Editing an antibody Fv against a Streptomyces nodosus zinc finger protein

The target is a treble clef zinc finger domain-containing protein from Streptomyces nodosus.

Target sequence: MCGRTRSGNSRATPKPGRSLADLFPHVAAIWHPTLNGEVTPADVNPGSNKDRWWLCPRCRRAFLSTPHNRKRAALLCRSCSLS

Starting heavy (HC) and light (LC) chains, each numbered sequentially: VH: QVQLPESGPRLVKPSETLSLTCSVSGESINTPGHFWTWIRQHPGKGLEWIGNILSFIIADYSPSLKTRLTISIDTSKNQFYLRLNSATAADTAVYYCARDVMILVSSRSNGFAIDVWGQGTTVTVSS VL: DIVMTQSPLSLPVTPGEPASISCRSSQSLLDSDGITNLDWYLQKPGQSPQLLIYLVSNRASGVPDRFSGSGSGTYFTLKISRVEAEDVGVYYCMQFLKGPYTFGQGTKVEIK

This is the structural model for those sequences.
Amino acid sequence: MCGRTRSGNSRATPKPGRSLADLFPHVAAIWHPTLNGEVTPADVNPGSNKDRWWLCPRCRRAFLSTPHNRKRAALLCRSCSLS
Amino acid sequence: QVQLPESGPRLVKPSETLSLTCSVSGESINTPGHFWTWIRQHPGKGLEWIGNILSFIIADYSPSLKTRLTISIDTSKNQFYLRLNSATAADTAVYYCARDVMILVSSRSNGFAIDVWGQGTTVTVSS
Amino acid sequence: DIVMTQSPLSLPVTPGEPASISCRSSQSLLDSDGITNLDWYLQKPGQSPQLLIYLVSNRASGVPDRFSGSGSGTYFTLKISRVEAEDVGVYYCMQFLKGPYTFGQGTKVEIK
Repeated sequence: MCGRTRSGNSRATPKPGRSLADLFPHVAAIWHPTLNGEVTPADVNPGSNKDRWWLCPRCRRAFLSTPHNRKRAALLCRSCSLS
Repeated sequence: QVQLPESGPRLVKPSETLSLTCSVSGESINTPGHFWTWIRQHPGKGLEWIGNILSFIIADYSPSLKTRLTISIDTSKNQFYLRLNSATAADTAVYYCARDVMILVSSRSNGFAIDVWGQGTTVTVSS
Repeated sequence: DIVMTQSPLSLPVTPGEPASISCRSSQSLLDSDGITNLDWYLQKPGQSPQLLIYLVSNRASGVPDRFSGSGSGTYFTLKISRVEAEDVGVYYCMQFLKGPYTFGQGTKVEIK
């Protein structure tokens, strides 16, 4: 595959060893266990800008963010990050 | 069926470190949304939540123990640990490891419950 | 810290009769999503605690329907409609709203 996403499905299945789960296991650990349906951290690219559900490890509330933002941010939700 | 046997020394001298291991079997310790938890029960008293850890990310501790307490995880052994420094007689208790799980109530609302408990191990802090 | 207060602390019961245990929190256990974060645990003699009721009123797997939970805000009740000999032990309420998570003192249920 060349240096860009294949046609048809941008943001498609990550290459082996390149998923969120493979490259950012600490981010994958806060993936919401039930609100993302069948989609797991192994099914998404770390650079994805698609909103996914996460579980704040401090307050335990569900929140929306993208894999891209989560790999760059603290692991807490916005509220817990500001306190 | 998830099982959580505790292990470690049953007798600890004052000022020494209380160290316990919880071996998780039946699931990966990295399962998202599963908080690995320590709870203790002093002789003749009730239950006290000590702290928890989610995978290898963030441990939360009871404020009364925070300065002496470390909870950690070894994912390669599927184990999590309790270390309580500077033990005193007040730390004498039965120690339980436990699994704290998310329970989905609605589309983005959830609660938590402790659904699996270890058998407990008695630790005595005495000279 | 959220203080959980149980009443009574000792509850002698006659088999076949109903029993009721109350639990009061020092602040509301209702979260901003409308979930009330109160659980009940039973510790039978010589055993580890086990989950009995979660989120005020939901029975855990395998818990008989003679157990029921109710309440809201700061006041909660566990009821046993007809006590059986196997129901002896110490009952604990627990709040899961805010760390440090805290238990009530326990209510010891025993056959009189």

All structures and binding changes here are computed predictions, not experimental observations.

Step 1. What does F to Q at LC position 96 do to binding? Prediction: It enhances binding. In CDR-L3, F only grazes target R60, whereas Q forms a hydrogen bond with it. An amide oxygen suits the positively charged arginine, which may explain the gain even though HC N52 loses its own hydrogen bond to that residue. The edit enters the working design.

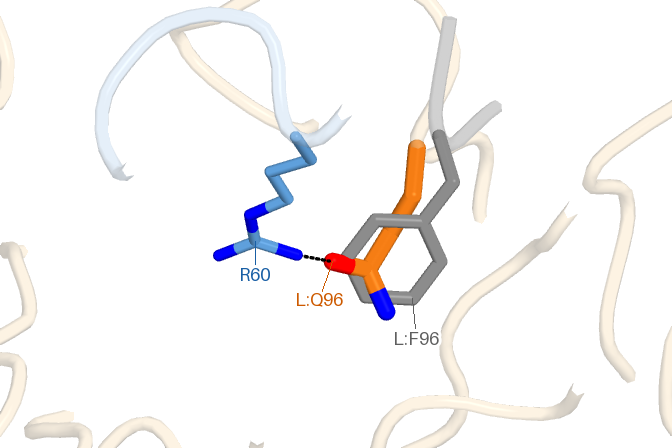
F to Q at LC position 96 beside target R60, with the old side chain gray, the new one orange and the target blue. The close-ups each come from a single predicted structure, whose polar contacts are dashed; a bond that most other predictions lack is treated as absent in the text.

Step 2. With F to L at HC position 112 and S to G at LC position 32, does the binder hold more tightly than the working design? Prediction: No, binding is far weaker. Beforehand, HC F112 in CDR-H3 rests against target R60, and LC S32 in CDR-L1 hydrogen-bonds to target R61. The variant cannot be placed reliably on the target, so its contacts are unknown. Neither edit can be blamed individually, and both are dropped.

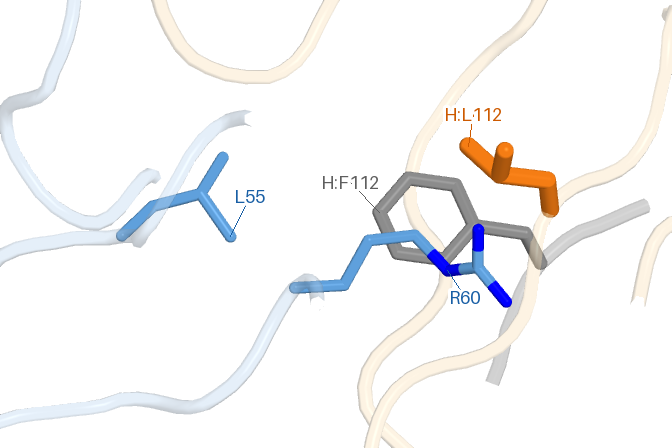
F to L at HC position 112, with target L55 and R60.

Step 3. Is a variant with S to I at HC position 55 at least as good as the working design? Prediction: No, it falls short. The small CDR-H2 serine hardly reaches target A29, while isoleucine sits against it. That added contact does not explain the loss, though the larger side chain may crowd the loop beside the target's helix. Serine stays.

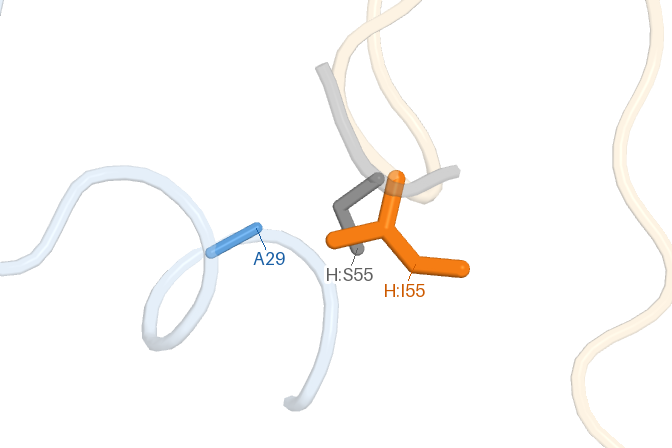
S to I at HC position 55, with target A29.

Step 4. Does F to M at HC position 35 weaken or strengthen the association? Prediction: It weakens it. The CDR-H1 phenylalanine lies across target L55, P57 and R60, and methionine reaches only the last two. A broad, rigid ring probably covers this patch better than a slim, flexible chain, so F is retained.

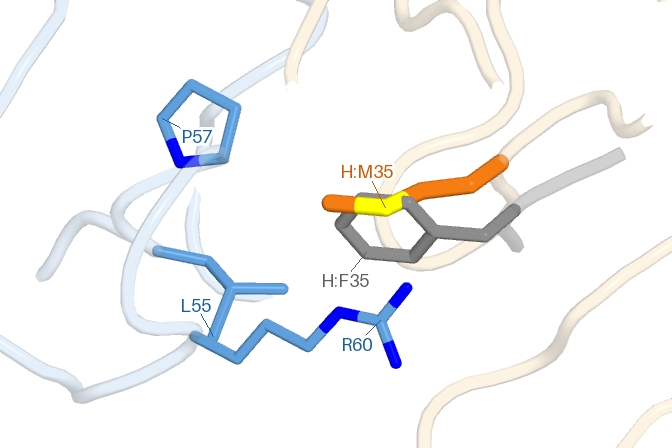
F to M at HC position 35, with target L55, P57 and R60.

Step 5. Does R to T at HC position 108 compromise binding? Prediction: No, it about matches the working design. Both residues at this CDR-H3 position lean against target W53, while HC I57 loses contact with target L75. The length and charge of arginine seem dispensable here, but with no gain the edit is set aside.

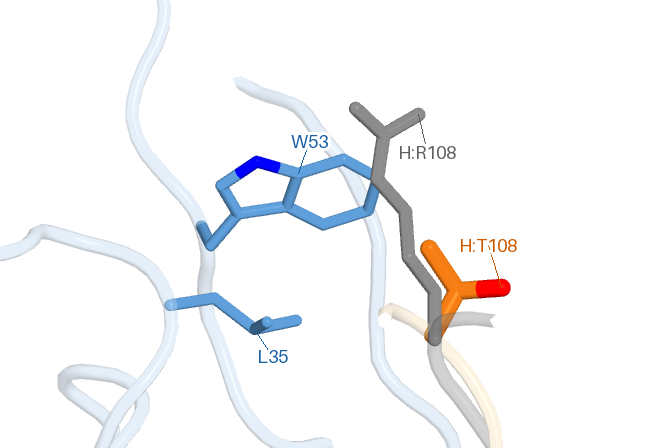
R to T at HC position 108, with target L35 and W53.

Step 6. How do F to H at HC position 56 and S to G at LC position 32 affect binding? Prediction: They leave it about the same. HC F56 in CDR-H2 lies against target P25 and H26, where histidine finds no lasting contact. LC G32 gives up serine's hydrogen bond and merely brushes target R61. Both contacts appear expendable, although the pairing hides their separate effects. Neither edit is kept.

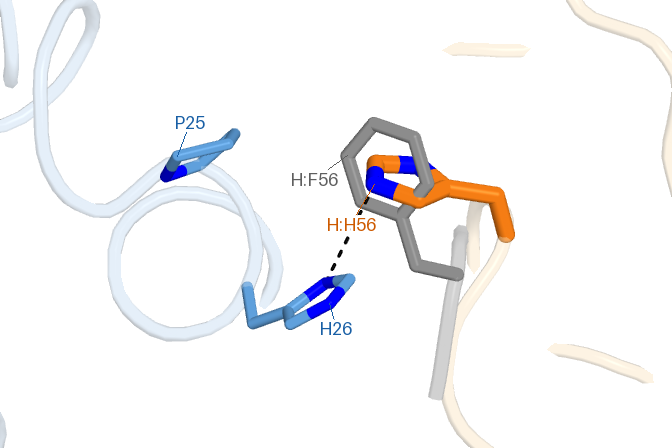
F to H at HC position 56, with target P25 and H26.

Step 7. Does G to I at HC position 33 tighten binding? Prediction: No, binding is essentially unchanged. The CDR-H1 glycine skims target P33 and L55, and isoleucine adds hydrophobic contact with target I30 and L55. Meanwhile, HC P32 parts from target P33, and HC I57 from target L75. The gains and losses may cancel, and glycine remains.

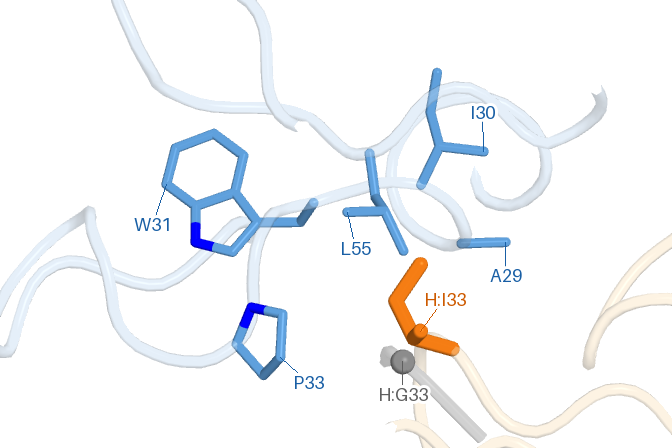
G to I at HC position 33, with target A29, I30, W31, P33 and L55.

Step 8. Does D to N at HC position 60 meet the standard of the working design? Prediction: Yes, and surpasses it. This CDR-H2 aspartate forms a salt bridge with target R58 in the starting model but scarcely meets it in the working design. Asparagine nestles against that arginine and hydrogen-bonds both to it and to the backbone of target P57. An amide can donate as well as accept hydrogen bonds, which may matter more here than charge. The edit is carried forward.

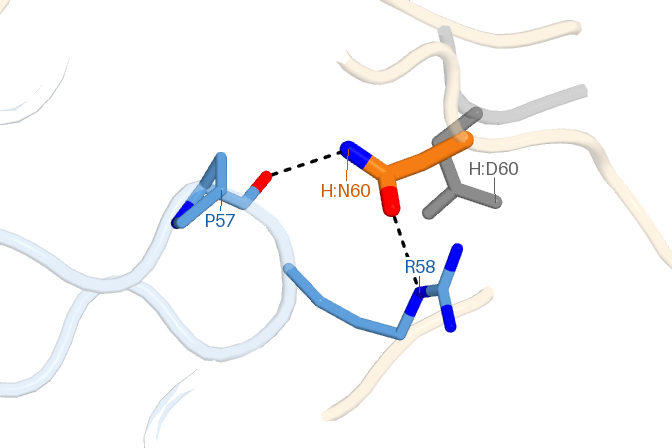
D to N at HC position 60, with target P57 and R58.

Step 9. Is the association weaker or stronger with I to T at HC position 57? Prediction: It is stronger. In CDR-H2, isoleucine contacts target H26 and L75, while threonine keeps L75 and trades H26 for target P57. HC I58 also gains contact with target R58, and HC L104 with target T34. The smaller branched side chain may let the loops settle more snugly. The working design takes this edit.

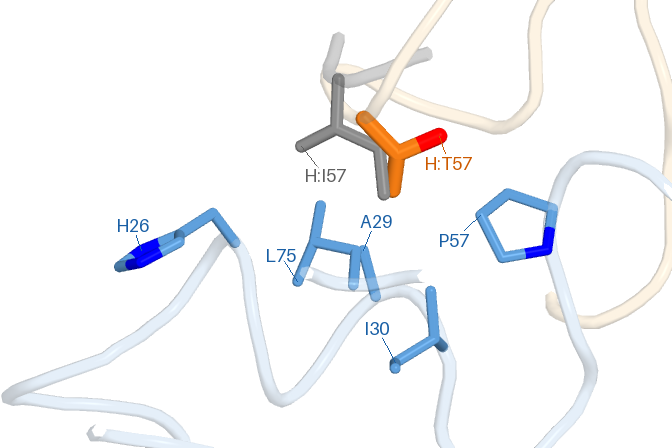
I to T at HC position 57, with target H26, A29, I30, P57 and L75.

Step 10. Does binding suffer with R to G at HC position 108? Prediction: No, it stays about level. Arginine now only grazes target L35 and W53. Glycine keeps a faint touch on the former, and HC L104 loses target T34. Together with step 5, this suggests the side chain contributes little. The working design is unchanged.

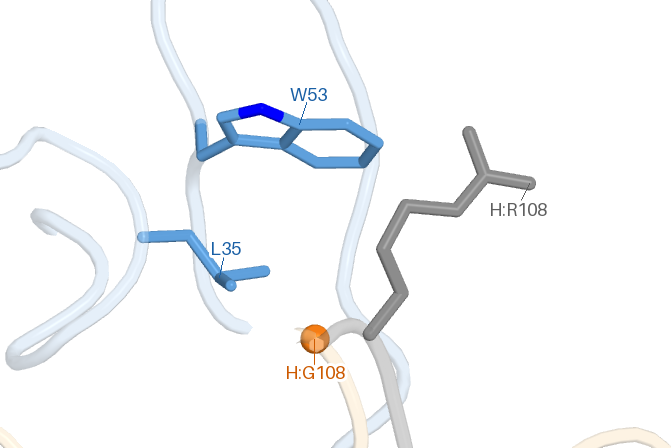
R to G at HC position 108, with target L35 and W53.

Step 11. What follows for binding from Y to F at LC position 101? Prediction: Binding is largely unaltered. The CDR-L3 tyrosine both rests against target R60 and hydrogen-bonds to it. Phenylalanine keeps the ring contact without the bond. The hydroxyl seems optional, perhaps because this arginine has other polar partners. Tyrosine stays.

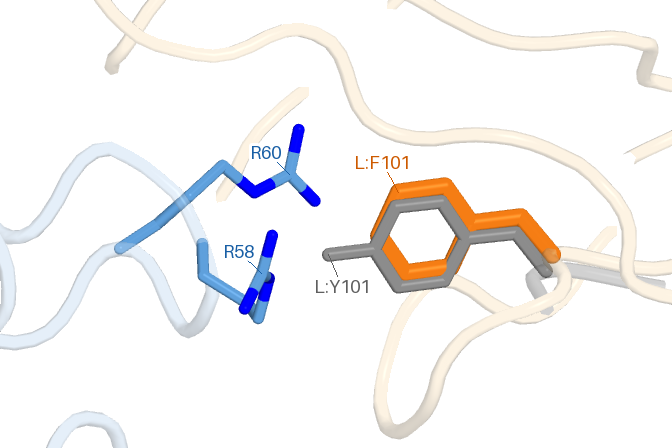
Y to F at LC position 101, with target R58 and R60.

Step 12. Does I to E at HC position 58 give a tighter binder? Prediction: No, binding is much the same. The CDR-H2 isoleucine touches target P57, R58 and L76. Glutamate makes no stable contact, despite the positive charge nearby. The contacts do not explain why this loss is tolerated, and the edit is not adopted.

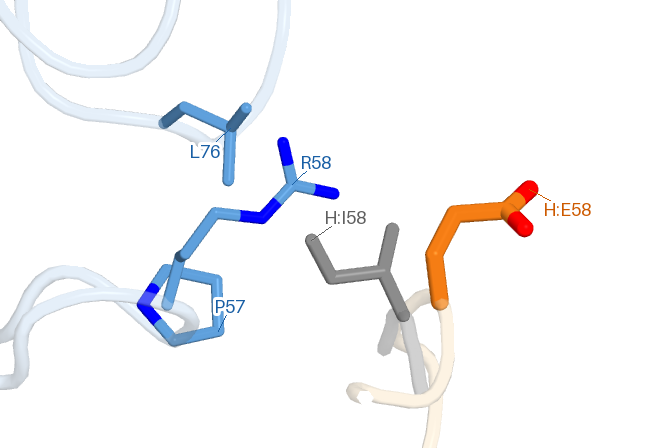
I to E at HC position 58, with target P57, R58 and L76.

Step 13. Does a variant with P to L at HC position 32 and S to V at HC position 55 at least equal the working design? Prediction: Yes, it exceeds it. In CDR-H1, proline contacts target P33, while leucine extends to target A29 and W31 as well. HC V55, like serine, hardly reaches target A29, and HC L104 loses target T34. Wider hydrophobic coverage is a plausible reason for the gain, but neither edit is tested alone. Both are kept.

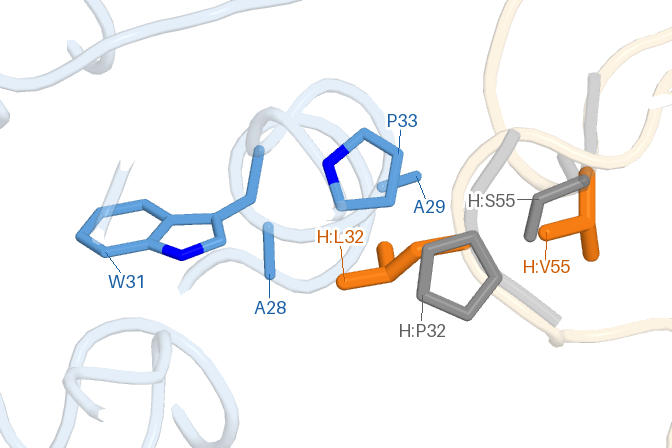
P to L at HC position 32 and S to V at HC position 55, with target A28, A29, W31 and P33.

Step 14. Does N to Y at HC position 110 loosen or tighten the association? Prediction: It does neither appreciably. The CDR-H3 asparagine hydrogen-bonds to the backbone of target R60. Tyrosine does too, adds a bond to the backbone of target A62, and lies against target H32, L55 and A62. HC M102 also gains target L55, and HC L104 regains target T34. Why these extra contacts bring no benefit is unclear. Asparagine remains.

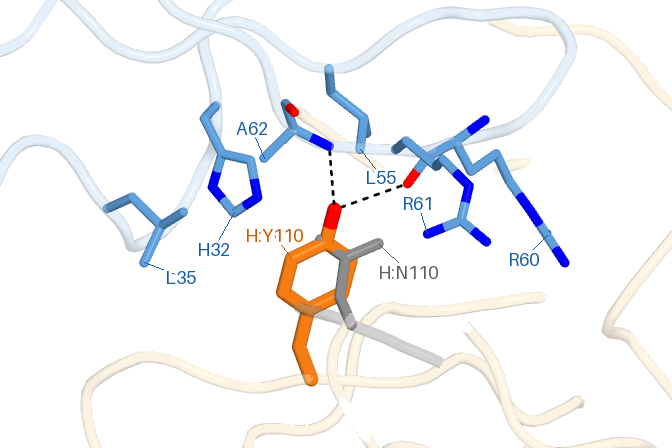
N to Y at HC position 110, with target H32, L35, L55, R60, R61 and A62.

Step 15. Does S to N at LC position 32 impair binding? Prediction: No, it roughly matches the working design. By now the CDR-L1 serine only brushes target R61, and asparagine does the same. Exchanging small polar residues at such a loose contact probably matters little. Serine is retained.

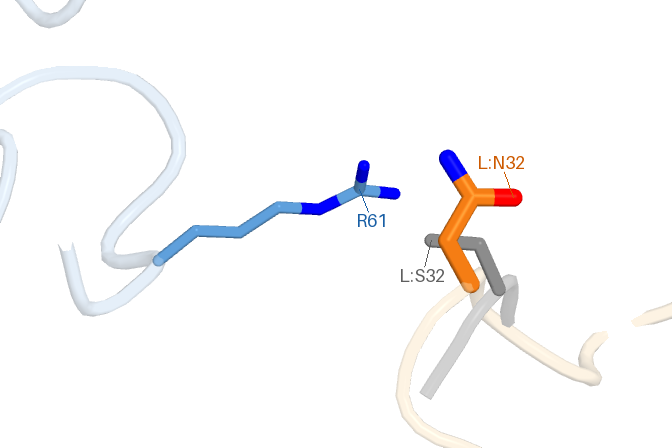
S to N at LC position 32, with target R61.

Step 16. What is the effect on binding of L to R at HC position 104? Prediction: There is little change. The CDR-H3 leucine sits against target L35, whereas arginine loses that hydrophobic contact and just skims target T34. The contact appears to be peripheral, and the edit is left out.

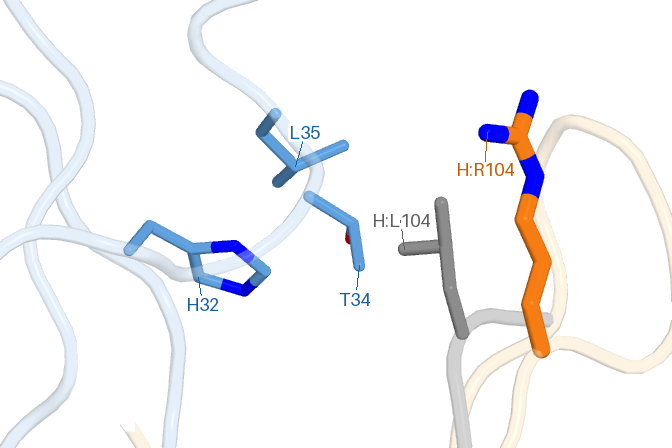
L to R at HC position 104, with target H32, T34 and L35.

The best design overall comes from step 13. It carries F to Q at LC position 96 and four HC edits: P to L at position 32, S to V at position 55, I to T at position 57 and D to N at position 60. It is predicted to bind far better than the starting design, with a confidently modelled interface.

Final sequences: VH: QVQLPESGPRLVKPSETLSLTCSVSGESINTLGHFWTWIRQHPGKGLEWIGNILVFTIANYSPSLKTRLTISIDTSKNQFYLRLNSATAADTAVYYCARDVMILVSSRSNGFAIDVWGQGTTVTVSS VL: DIVMTQSPLSLPVTPGEPASISCRSSQSLLDSDGITNLDWYLQKPGQSPQLLIYLVSNRASGVPDRFSGSGSGTYFTLKISRVEAEDVGVYYCMQQLKGPYTFGQGTKVEIK

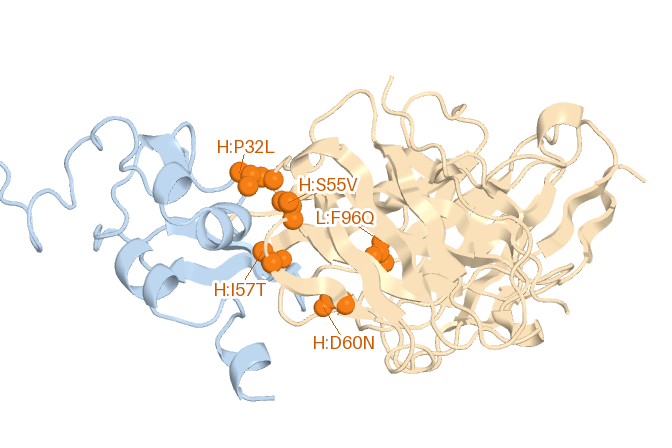
The final complex, with the target pale blue, the binder pale orange and side chains that differ from the start as orange spheres.

What does this target want from a binder? The predictions favor close coverage of its L55, P57, R58 and R60. Around target R60, they favor an amide at LC 96 and an aromatic ring at HC 35, which also spans target L55 and P57. The final model adds a salt bridge to R60 from HC D100, which is never varied, and ring contacts from HC F112 and LC Y101, whose hydroxyl appears optional.

Beside target P57 and R58, the predictions favor neutral asparagine at HC 60 and compact threonine at HC 57. Near target A29, W31 and P33, they favor leucine at HC 32 and valine at HC 55 as a pair. HC 58, 104, 108 and 110 and LC 32 tolerate the replacements tried, and extra contacts alone do not ensure better predicted binding.

The predictions argue against methionine at HC 35, isoleucine at HC 55 and, most strongly, leucine at HC 112 combined with glycine at LC 32.